User: The target is an anti-sigma factor from Streptomyces.

Target sequence: AAEVALVLTDDVLADERAAECEIAHVLAAPDARASSRKDARGRGIGVVASRARGRAVVSVTGLGRPPKGRAHQLWVTRAGGAPRSLGLLDGETPVVAGGLTPRAGSLSVTIEPDGGSTQPTTRPVVQLALESVGFGE

Starting antibody Fv, with VH and VL each numbered sequentially: VH: EVQLVESGGGLVQPGGSLRLSCAASEFTIDKEYMSWVRQAPGKGLEWVSVITNSGNTFYADSVKGRFTISRDNSKNTLYLQMNSLRAEDTGVYYCAREPSLEGSYWGQGTLVTVSS VL: DIQMTQSPSSLSASVGDRVTITCQASQDIVDFLNWYQQKPGKAPKLLIFDADTLQTGVPSRFSASGSGTDFTFTISSLQPEDIATYYCHQDFDLSYTFGQGTRLEIK

The predicted pose of the binder on its target:
């Protein structure tokens, strides 16, 4: 079983290396800043972001599994703009967000139908303003 | 202190239009989820519409296609444009800031009467 | 739409009684359930938000619990000023809904 697991495709290994490189790229940025928030029920969202590189590493914790038939979806929202999906959460695996402009205003997680939504259809379960990490122009 | 003041209600014929306004003070409306909620005489509360802090809008099925929620951030004012009014739209219309850690606030309401 | 079924529709109780109102959602709404009080001729007032969190300034005789689909609101010792209609309200999805209301009267 362990030897079968070690015989991984090049695609799987390349994906892991790409994710590790992107995380390291953000964390090593000279302008990197961090912020986090946790609610009374232990649901939390944290970010390490580089404005210069337009990237962030997002950590979401304490949500547990989503309700049956649903998924947790991460969004970035510009001030006055429509939310943009950063993808579905996979447990507590950090998400690397790219393509962030100085106008990026907040991060949020919503509980959407399986497969996700094109726009949020539920109230955010957690949110985090990005001004403290150099965004929100 | 936070205040929400509705205006624009009145008597209107079926098929007519009205625009309701809600002036907010002591908070910035584009940072909050803002709703219109109505109540027919002697009946319960009925949510009508919400605008999110990002500007997304959602409507109850009973008003979809006829009502439009909007805001003017420079005037810190929420609006409800009501078209193709029907008798069943009669009621008191409340402007509300949805619950958050900073609380929930409601205006005193404005009466809309749709009658021949 | 998420349907909110509130029980009972009306209730008569004596001062000092424990009063319980229930609210059932047609699907899992986690803890996104609020309780409002409305006195005749007045705007609704938030008493409890996020299923169990008492709004600042609300007397401690009010409490609530629940998660998922089943929620309960309690007045531990009914007072004359508690005569009102009580509503549950879900703000889980962005098509908010209210329960039908429970009219509370004093015997």
């Amino acid at each position: 079983a362990a030897e079968v697991a070690l015989v991984l495709t090049d695609d799987v290994l390349a994906d892991e290396r790409a994710a590790e490189c992107e995380i390291a790229h953000v964390l090593a940025a000279p302008d990197a800043r961090a912020s986090s928030r946790k609610d009374a029920r232990g649901r939390g969202i944290g970010v390490v972001a580089s404005r210069a590189r337009g990237r962030a590493v997002v950590s979401v914790t304490g949500l547990g599994r989503p309700p049956k038939g649903r998924a947790h979806q991460l969004w970035v929202t510009r001030a006055g703009g429509a939310p943009r999906s950063l993808g579905l959460l996979d447990g507590e695996t950090p998400v690397v967000a790219g393509g962030l402009t100085p106008r990026a205003g907040s991060l949020s997680v919503t509980i959407e139908p399986d497969g996700g939504s094109t726009q949020p259809t539920t109230r955010p379960v957690v949110q985090l303003a990005l001004e403290s990490v150099g965004f929100g122009e | 202190e936070v205040q929400l003041v509705e205006s624009g209600g009145g008597l209107v014929q079926p098929g007519g239009s009205l625009r309701l306004s809600c002036a907010a003070s002591e908070f910035t409306i584009d940072k909050e989820y803002m709703s219109w909620v109505r109540q027919a005489p002697g009946k319960g509360l009925e949510w009508v519409s919400v605008i999110t802090n990002s500007g997304n809008t959602f409507y109850a099925d009973s008003v979809k296609g006829r009502f439009t929620i909007s805001r003017d951030n420079s005037k810190n004012t929420l609006y409800l444009q009501m078209n193709s009014l029907r008798a069943e739209d009669t009621g008191v219309y409340y402007c509300a800031r949805e619950p958050s850690l900073e609380g929930s606030y409601w205006g005193q309401g404005t009466l809309v009467t749709v009658s021949s | 739409d998420i349907q909110m079924t509130q029980s009972p529709s009306s209730l008569s109780a004596s001062v000092g009684d424990r009063v319980t109102i229930t609210c059932q959602a047609s699907q899992d709404i986690v803890d996104f359930l609020n309780w409002y009080q409305q006195k005749p001729g007045k705007a609704p007032k938030l008493l409890i938000f996020d299923a169990d969190t008492l709004q600042t300034g609300v007397p401690s005789r009010f409490s609530a619990s629940g998660s998922g689909t089943d929620f309960t609101f309690t007045i531990s010792s009914l007072q004359p000023e508690d005569i009102a209609t009580y509503y549950c309200h879900q703000d889980f999805d962005l098509s908010y809904t209210f329960g039908q209301g429970t009219r509370l009267e004093i015997k």

Reply: All structures and binding changes here are computed, not measured, and each outcome reflects how a prediction model scores that variant's interface.

User: VL Phe32 rests against the target's Arg123 and Val125. What does VL F32W do?

Reply: It brings a large predicted loss. The mutant has no reliable pose, so its contacts are unknown. Tryptophan is still aromatic, but may be too bulky for this spot.

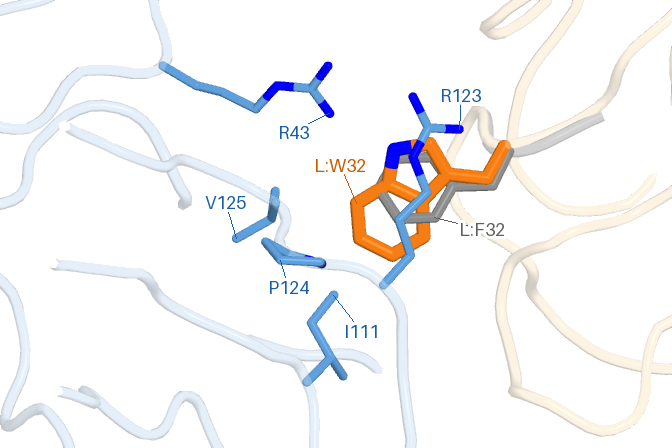
VL F32W near target Arg43, Arg123 and Val125, with the old side chain gray, the new one orange and target residues blue. Throughout, dashed lines are the polar contacts of just the one model drawn; some don't hold up in repeat predictions, and the text doesn't count them.

User: What about VH S54V, where the serine lies against the target's Pro83?

Reply: The score is essentially level, so the starting design remains the current lead. Valine only grazes the target's Thr77 and Gly81, apparently trading one modest contact for another.

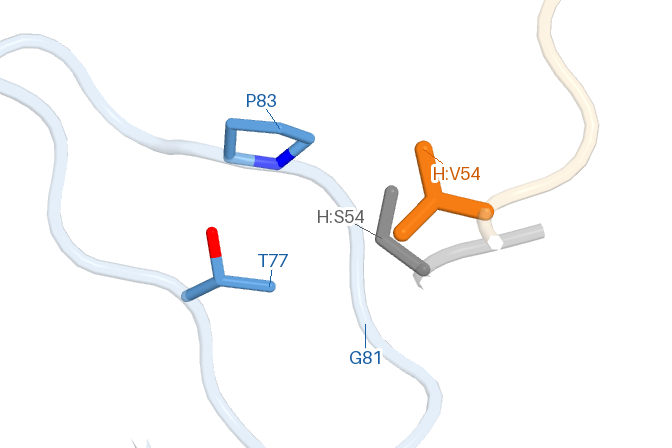
VH S54V with target Thr77, Gly81 and Pro83.

User: Neither VH Thr57 nor VH Leu101 has a consistent contact with the target. How does T57I+L101G fare?

Reply: The modelled interaction gets stronger, and this mutant becomes the current lead. Neither new residue engages the target, so contacts don't explain the gain, and the replacements can't be credited separately.

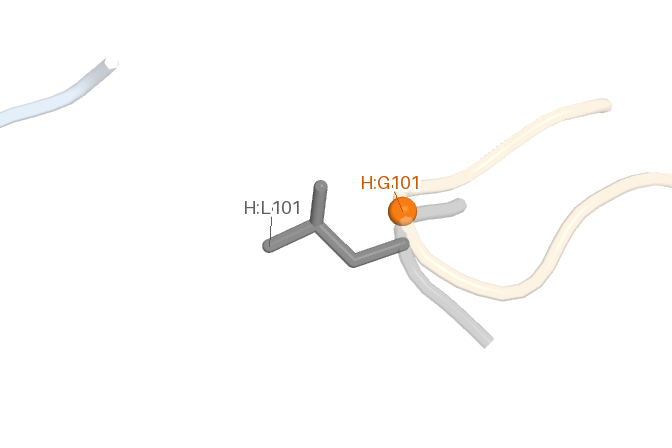
VH L101G, with no target residue close enough to draw.

User: VL Asp91 lies against the target's Arg123 and forms a salt bridge with it, while VL Asp93 brushes Thr121 and Thr122. What happens with D91G+D93G?

Reply: It ranks far worse than the current lead and cannot be placed with confidence. Losing the salt bridge is a plausible cause, though the glycines could also loosen CDR-L3.

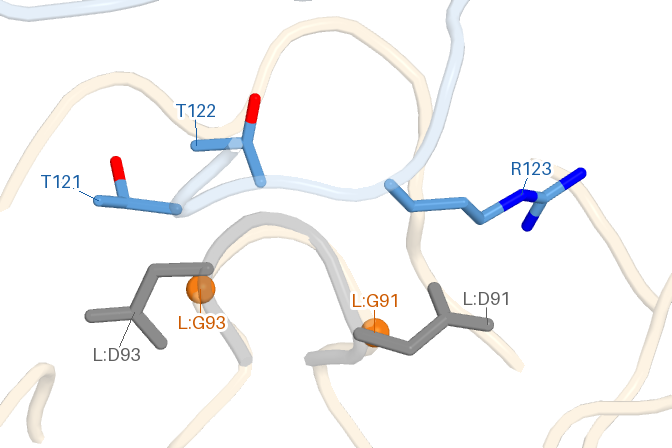
VL D91G+D93G with target Thr121, Thr122 and Arg123.

User: In the current lead, VH Asn56 hydrogen-bonds to the backbone of the target's Pro120. And VH N56L?

Reply: That is a predicted gain, and it is carried forward. Leucine gives up the hydrogen bond but settles against the target's Pro83, Gln119 and Pro120. Proline rings offer nonpolar surface, and covering them probably outweighs a polar bond that competes with water.

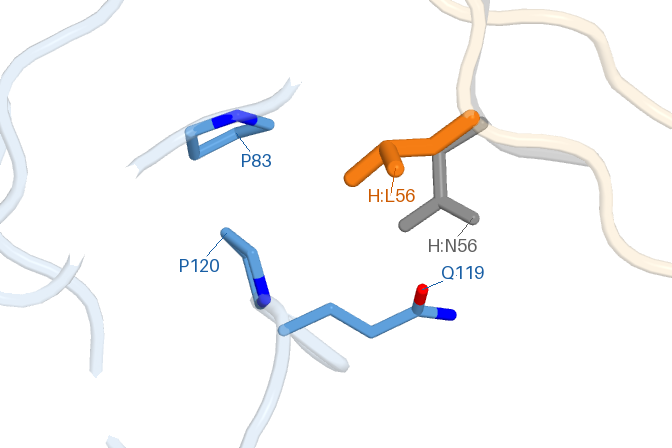
VH N56L with target Pro83, Gln119 and Pro120.

User: Take VL D28I+D91Q. Asp28 touches the target's Pro67, and Asp91 pairs with Arg123.

Reply: This mutant is far inferior by the score. Ile28 still meets Pro67, but Gln91 hardly reaches Arg123 and, being neutral, cannot form the salt bridge. That makes position 91 the likelier culprit, although neither replacement is tested alone.

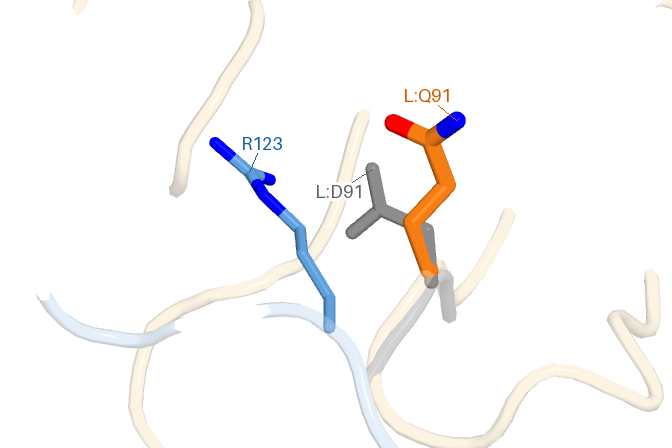
VL D91Q with target Arg123.

User: VH Phe58 skims the target's Gln119, Pro120 and Thr121, and VL Phe32 covers Arg123 and Val125. How does VH F58M+VL F32D compare?

Reply: The modelled interaction gets much weaker, and no dependable pose emerges. Aspartate might seem a match for arginine, but it offers no broad nonpolar face for Val125 or the arginine's stem. I suspect that loss matters most, though F58M may contribute.

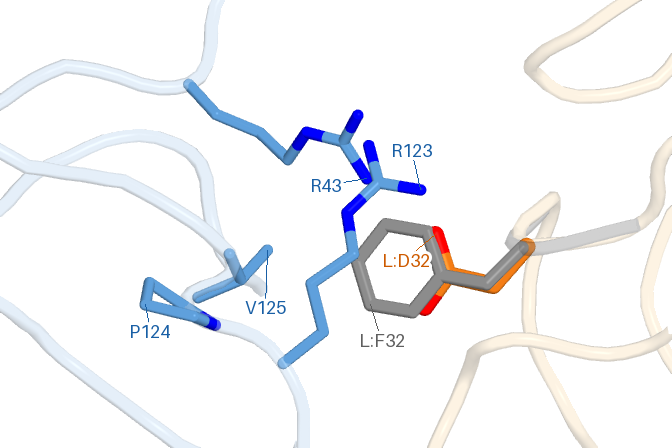
VL F32D, laid onto the earlier design's pose, with target Arg43, Arg123, Pro124 and Val125.

User: What comes of VH D30S+S100G? Neither original residue keeps a contact with the target.

Reply: It ranks about the same, and the current lead stays. The new residues make no lasting contact either, which fits the unchanged score.

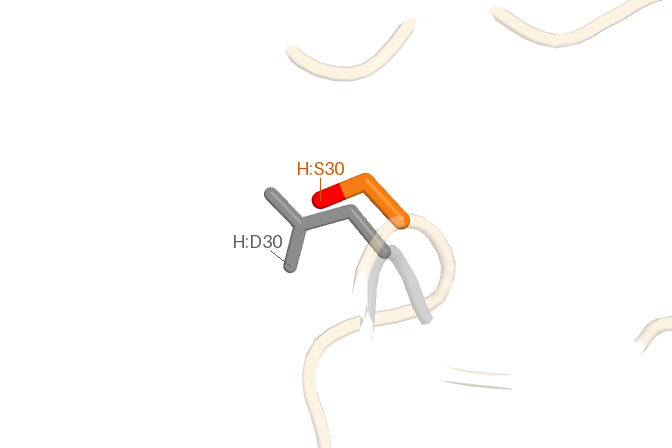
VH D30S, with no target residue within drawing range.

User: VL Phe92 sits against the target's Arg70, Ile111 and Thr122, and its backbone hydrogen-bonds to that of Arg123. VL Phe32 lies on Arg123 and Val125. What about F32V+F92L?

Reply: The predicted loss is large, and the pose is too uncertain to read. Both replacements are hydrophobic, but smaller and not flat. Ring shape may therefore matter at one or both positions.

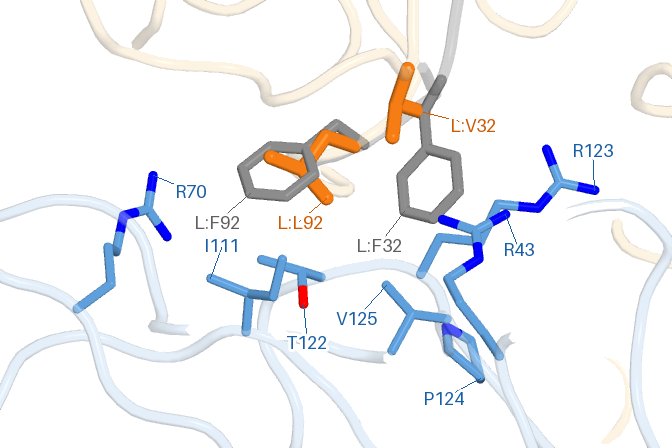
VL F32V+F92L amid target residues including Arg70, Ile111, Arg123 and Val125.

User: VL Leu94 nestles against the target's Thr121 and Thr122, with a backbone-to-backbone hydrogen bond to Thr121. What does VL L94I change?

Reply: The mutant ranks worse. Isoleucine keeps those contacts, but VL Asp91 no longer packs against the target's Arg123. Branching closer to the backbone may nudge the loop out of its best fit.

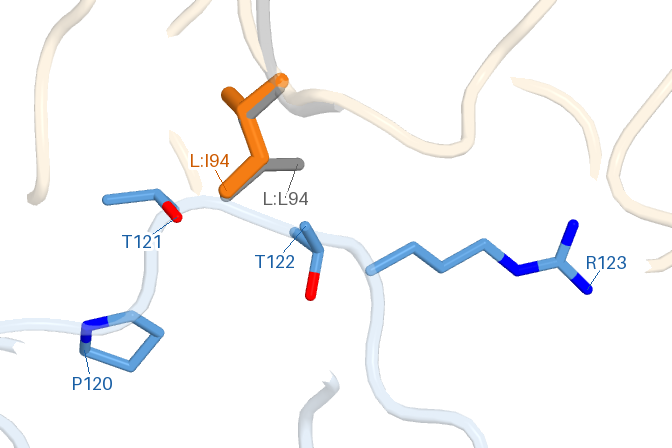
VL L94I with target Pro120, Thr121, Thr122 and Arg123.

User: And VL S95R? The serine has no regular contact with the target.

Reply: It is superior by the score and takes over as the current lead. The arginine makes no persistent contact either, so the interface gives no direct explanation.

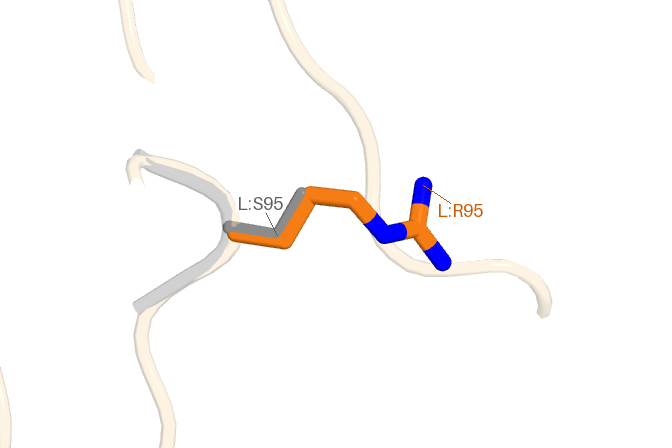
VL S95R, with no target residue near enough to show.

User: Back at VL Leu94, which lies on the target's Thr121 and Thr122, how does L94E do?

Reply: The modelled interaction becomes far weaker. The backbone bond to Thr121 survives, but packing on both threonines goes. VH Leu56 also loses the target's Pro83, and VL Gln27 loses its hydrogen bond to the target's Arg70. A charged group seems ill suited to this spot, and the disturbance appears to spread.

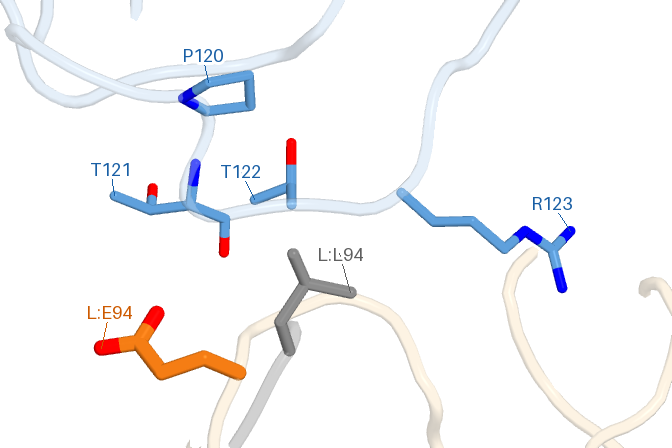
VL L94E with target Pro120, Thr121, Thr122 and Arg123.

User: Asparagine is neutral and close to leucine in shape. What does VL L94N do against those threonines?

Reply: It gives a large predicted loss. Asn94 keeps the backbone bond and touches Thr122, but stops packing on Thr121, and VH Leu56 again loses Pro83. Taken together, the replacements here suggest that nonpolar character matters most, with leucine's shape adding to the fit.

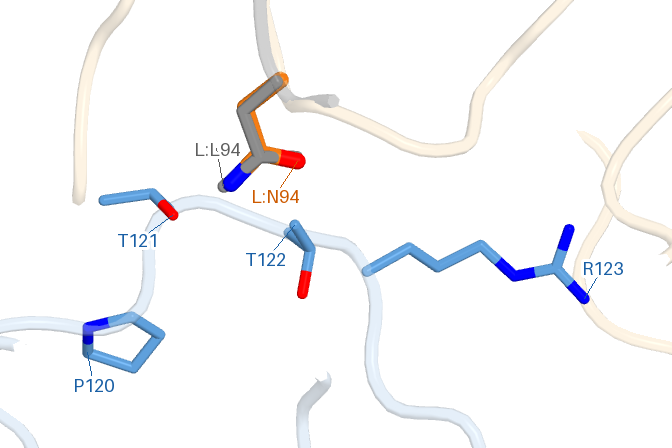
VL L94N with target Pro120, Thr121, Thr122 and Arg123.

User: VL Phe92 contacts the target's Arg70, Ile111 and Thr122, and bonds to the Arg123 backbone. What about VL F92D?

Reply: It ranks far below the current lead, without a trustworthy pose. Any attraction to Arg70 apparently fails to make up for removing the ring from Ile111 and Thr122.

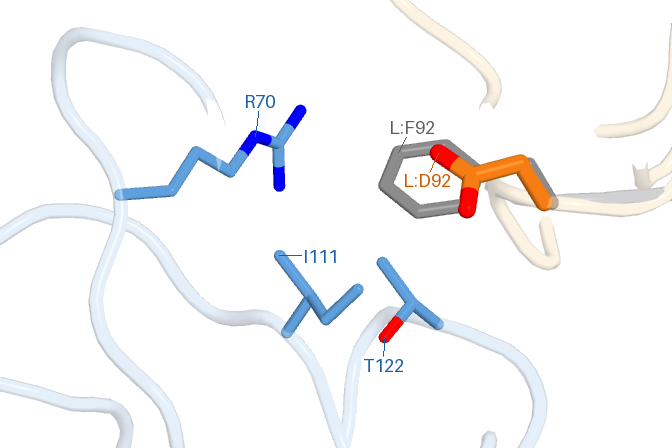
VL F92D, laid onto the earlier design's pose, with target Arg70, Ile111 and Thr122.

User: And VL F92I, against the same target residues?

Reply: By the score it is far inferior, and its placement is uncertain. Hydrophobicity alone seems insufficient. The flat ring probably spans Arg70, Ile111 and Thr122 in a way that smaller side chains cannot.

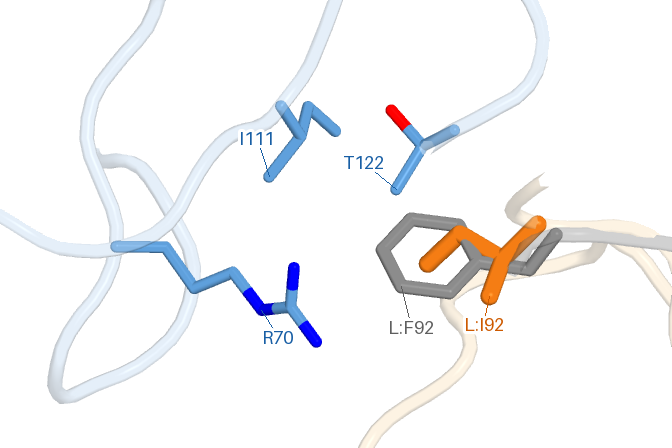
VL F92I, laid onto the earlier design's pose, with target Arg70, Ile111 and Thr122.

User: Which design is best overall?

Reply: The one carrying VH N56L+T57I+L101G and VL S95R. It ranks far better than the start and has a confidently predicted interface.

Its sequence: VH: EVQLVESGGGLVQPGGSLRLSCAASEFTIDKEYMSWVRQAPGKGLEWVSVITNSGLIFYADSVKGRFTISRDNSKNTLYLQMNSLRAEDTGVYYCAREPSGEGSYWGQGTLVTVSS VL: DIQMTQSPSSLSASVGDRVTITCQASQDIVDFLNWYQQKPGKAPKLLIFDADTLQTGVPSRFSASGSGTDFTFTISSLQPEDIATYYCHQDFDLRYTFGQGTRLEIK

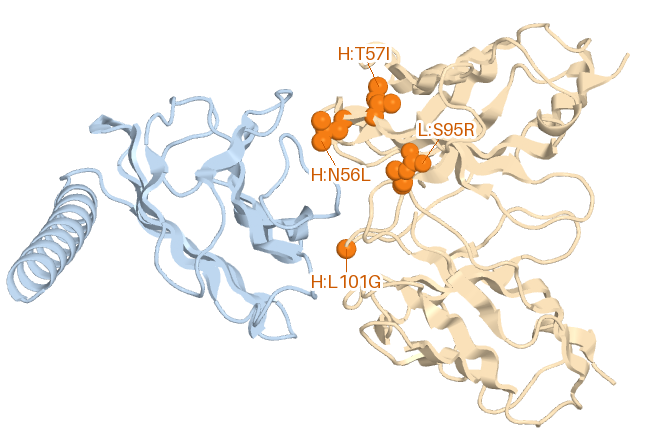
The final complex, with the target pale blue, the binder pale orange and side chains that differ from the start as orange spheres.

User: What does this target want from a binder?

Reply: The predictions favor a light-chain grip on the target's stretch from Thr121 to Val125. They favor phenylalanine at VL 32 and 92, and leucine at VL 94, with the backbones of 92 and 94 bonding to Arg123 and Thr121.

Acidic residues complement the target's arginines. VL Asp91 and Asp50 pair with Arg123, Asp31 with Arg41 and Arg43, and Asp52 with Arg41. Of these, only Asp91 is replaced, and always alongside another change.

On VH, the predictions favor nonpolar leucine at 56, against the target's Pro83 and Pro120, while 54 tolerates serine or valine. VH T57I+L101G and VL S95R improve the score for reasons the contacts don't reveal.

They disfavor enlarging VL Phe32, shrinking VL Phe92, putting polar or charged side chains at VL 94 and, less certainly, shrinking VL Phe32 or removing the charge at VL 91. Even on this arginine-rich surface, no mutant that swaps a nonpolar contact for an acid is favored.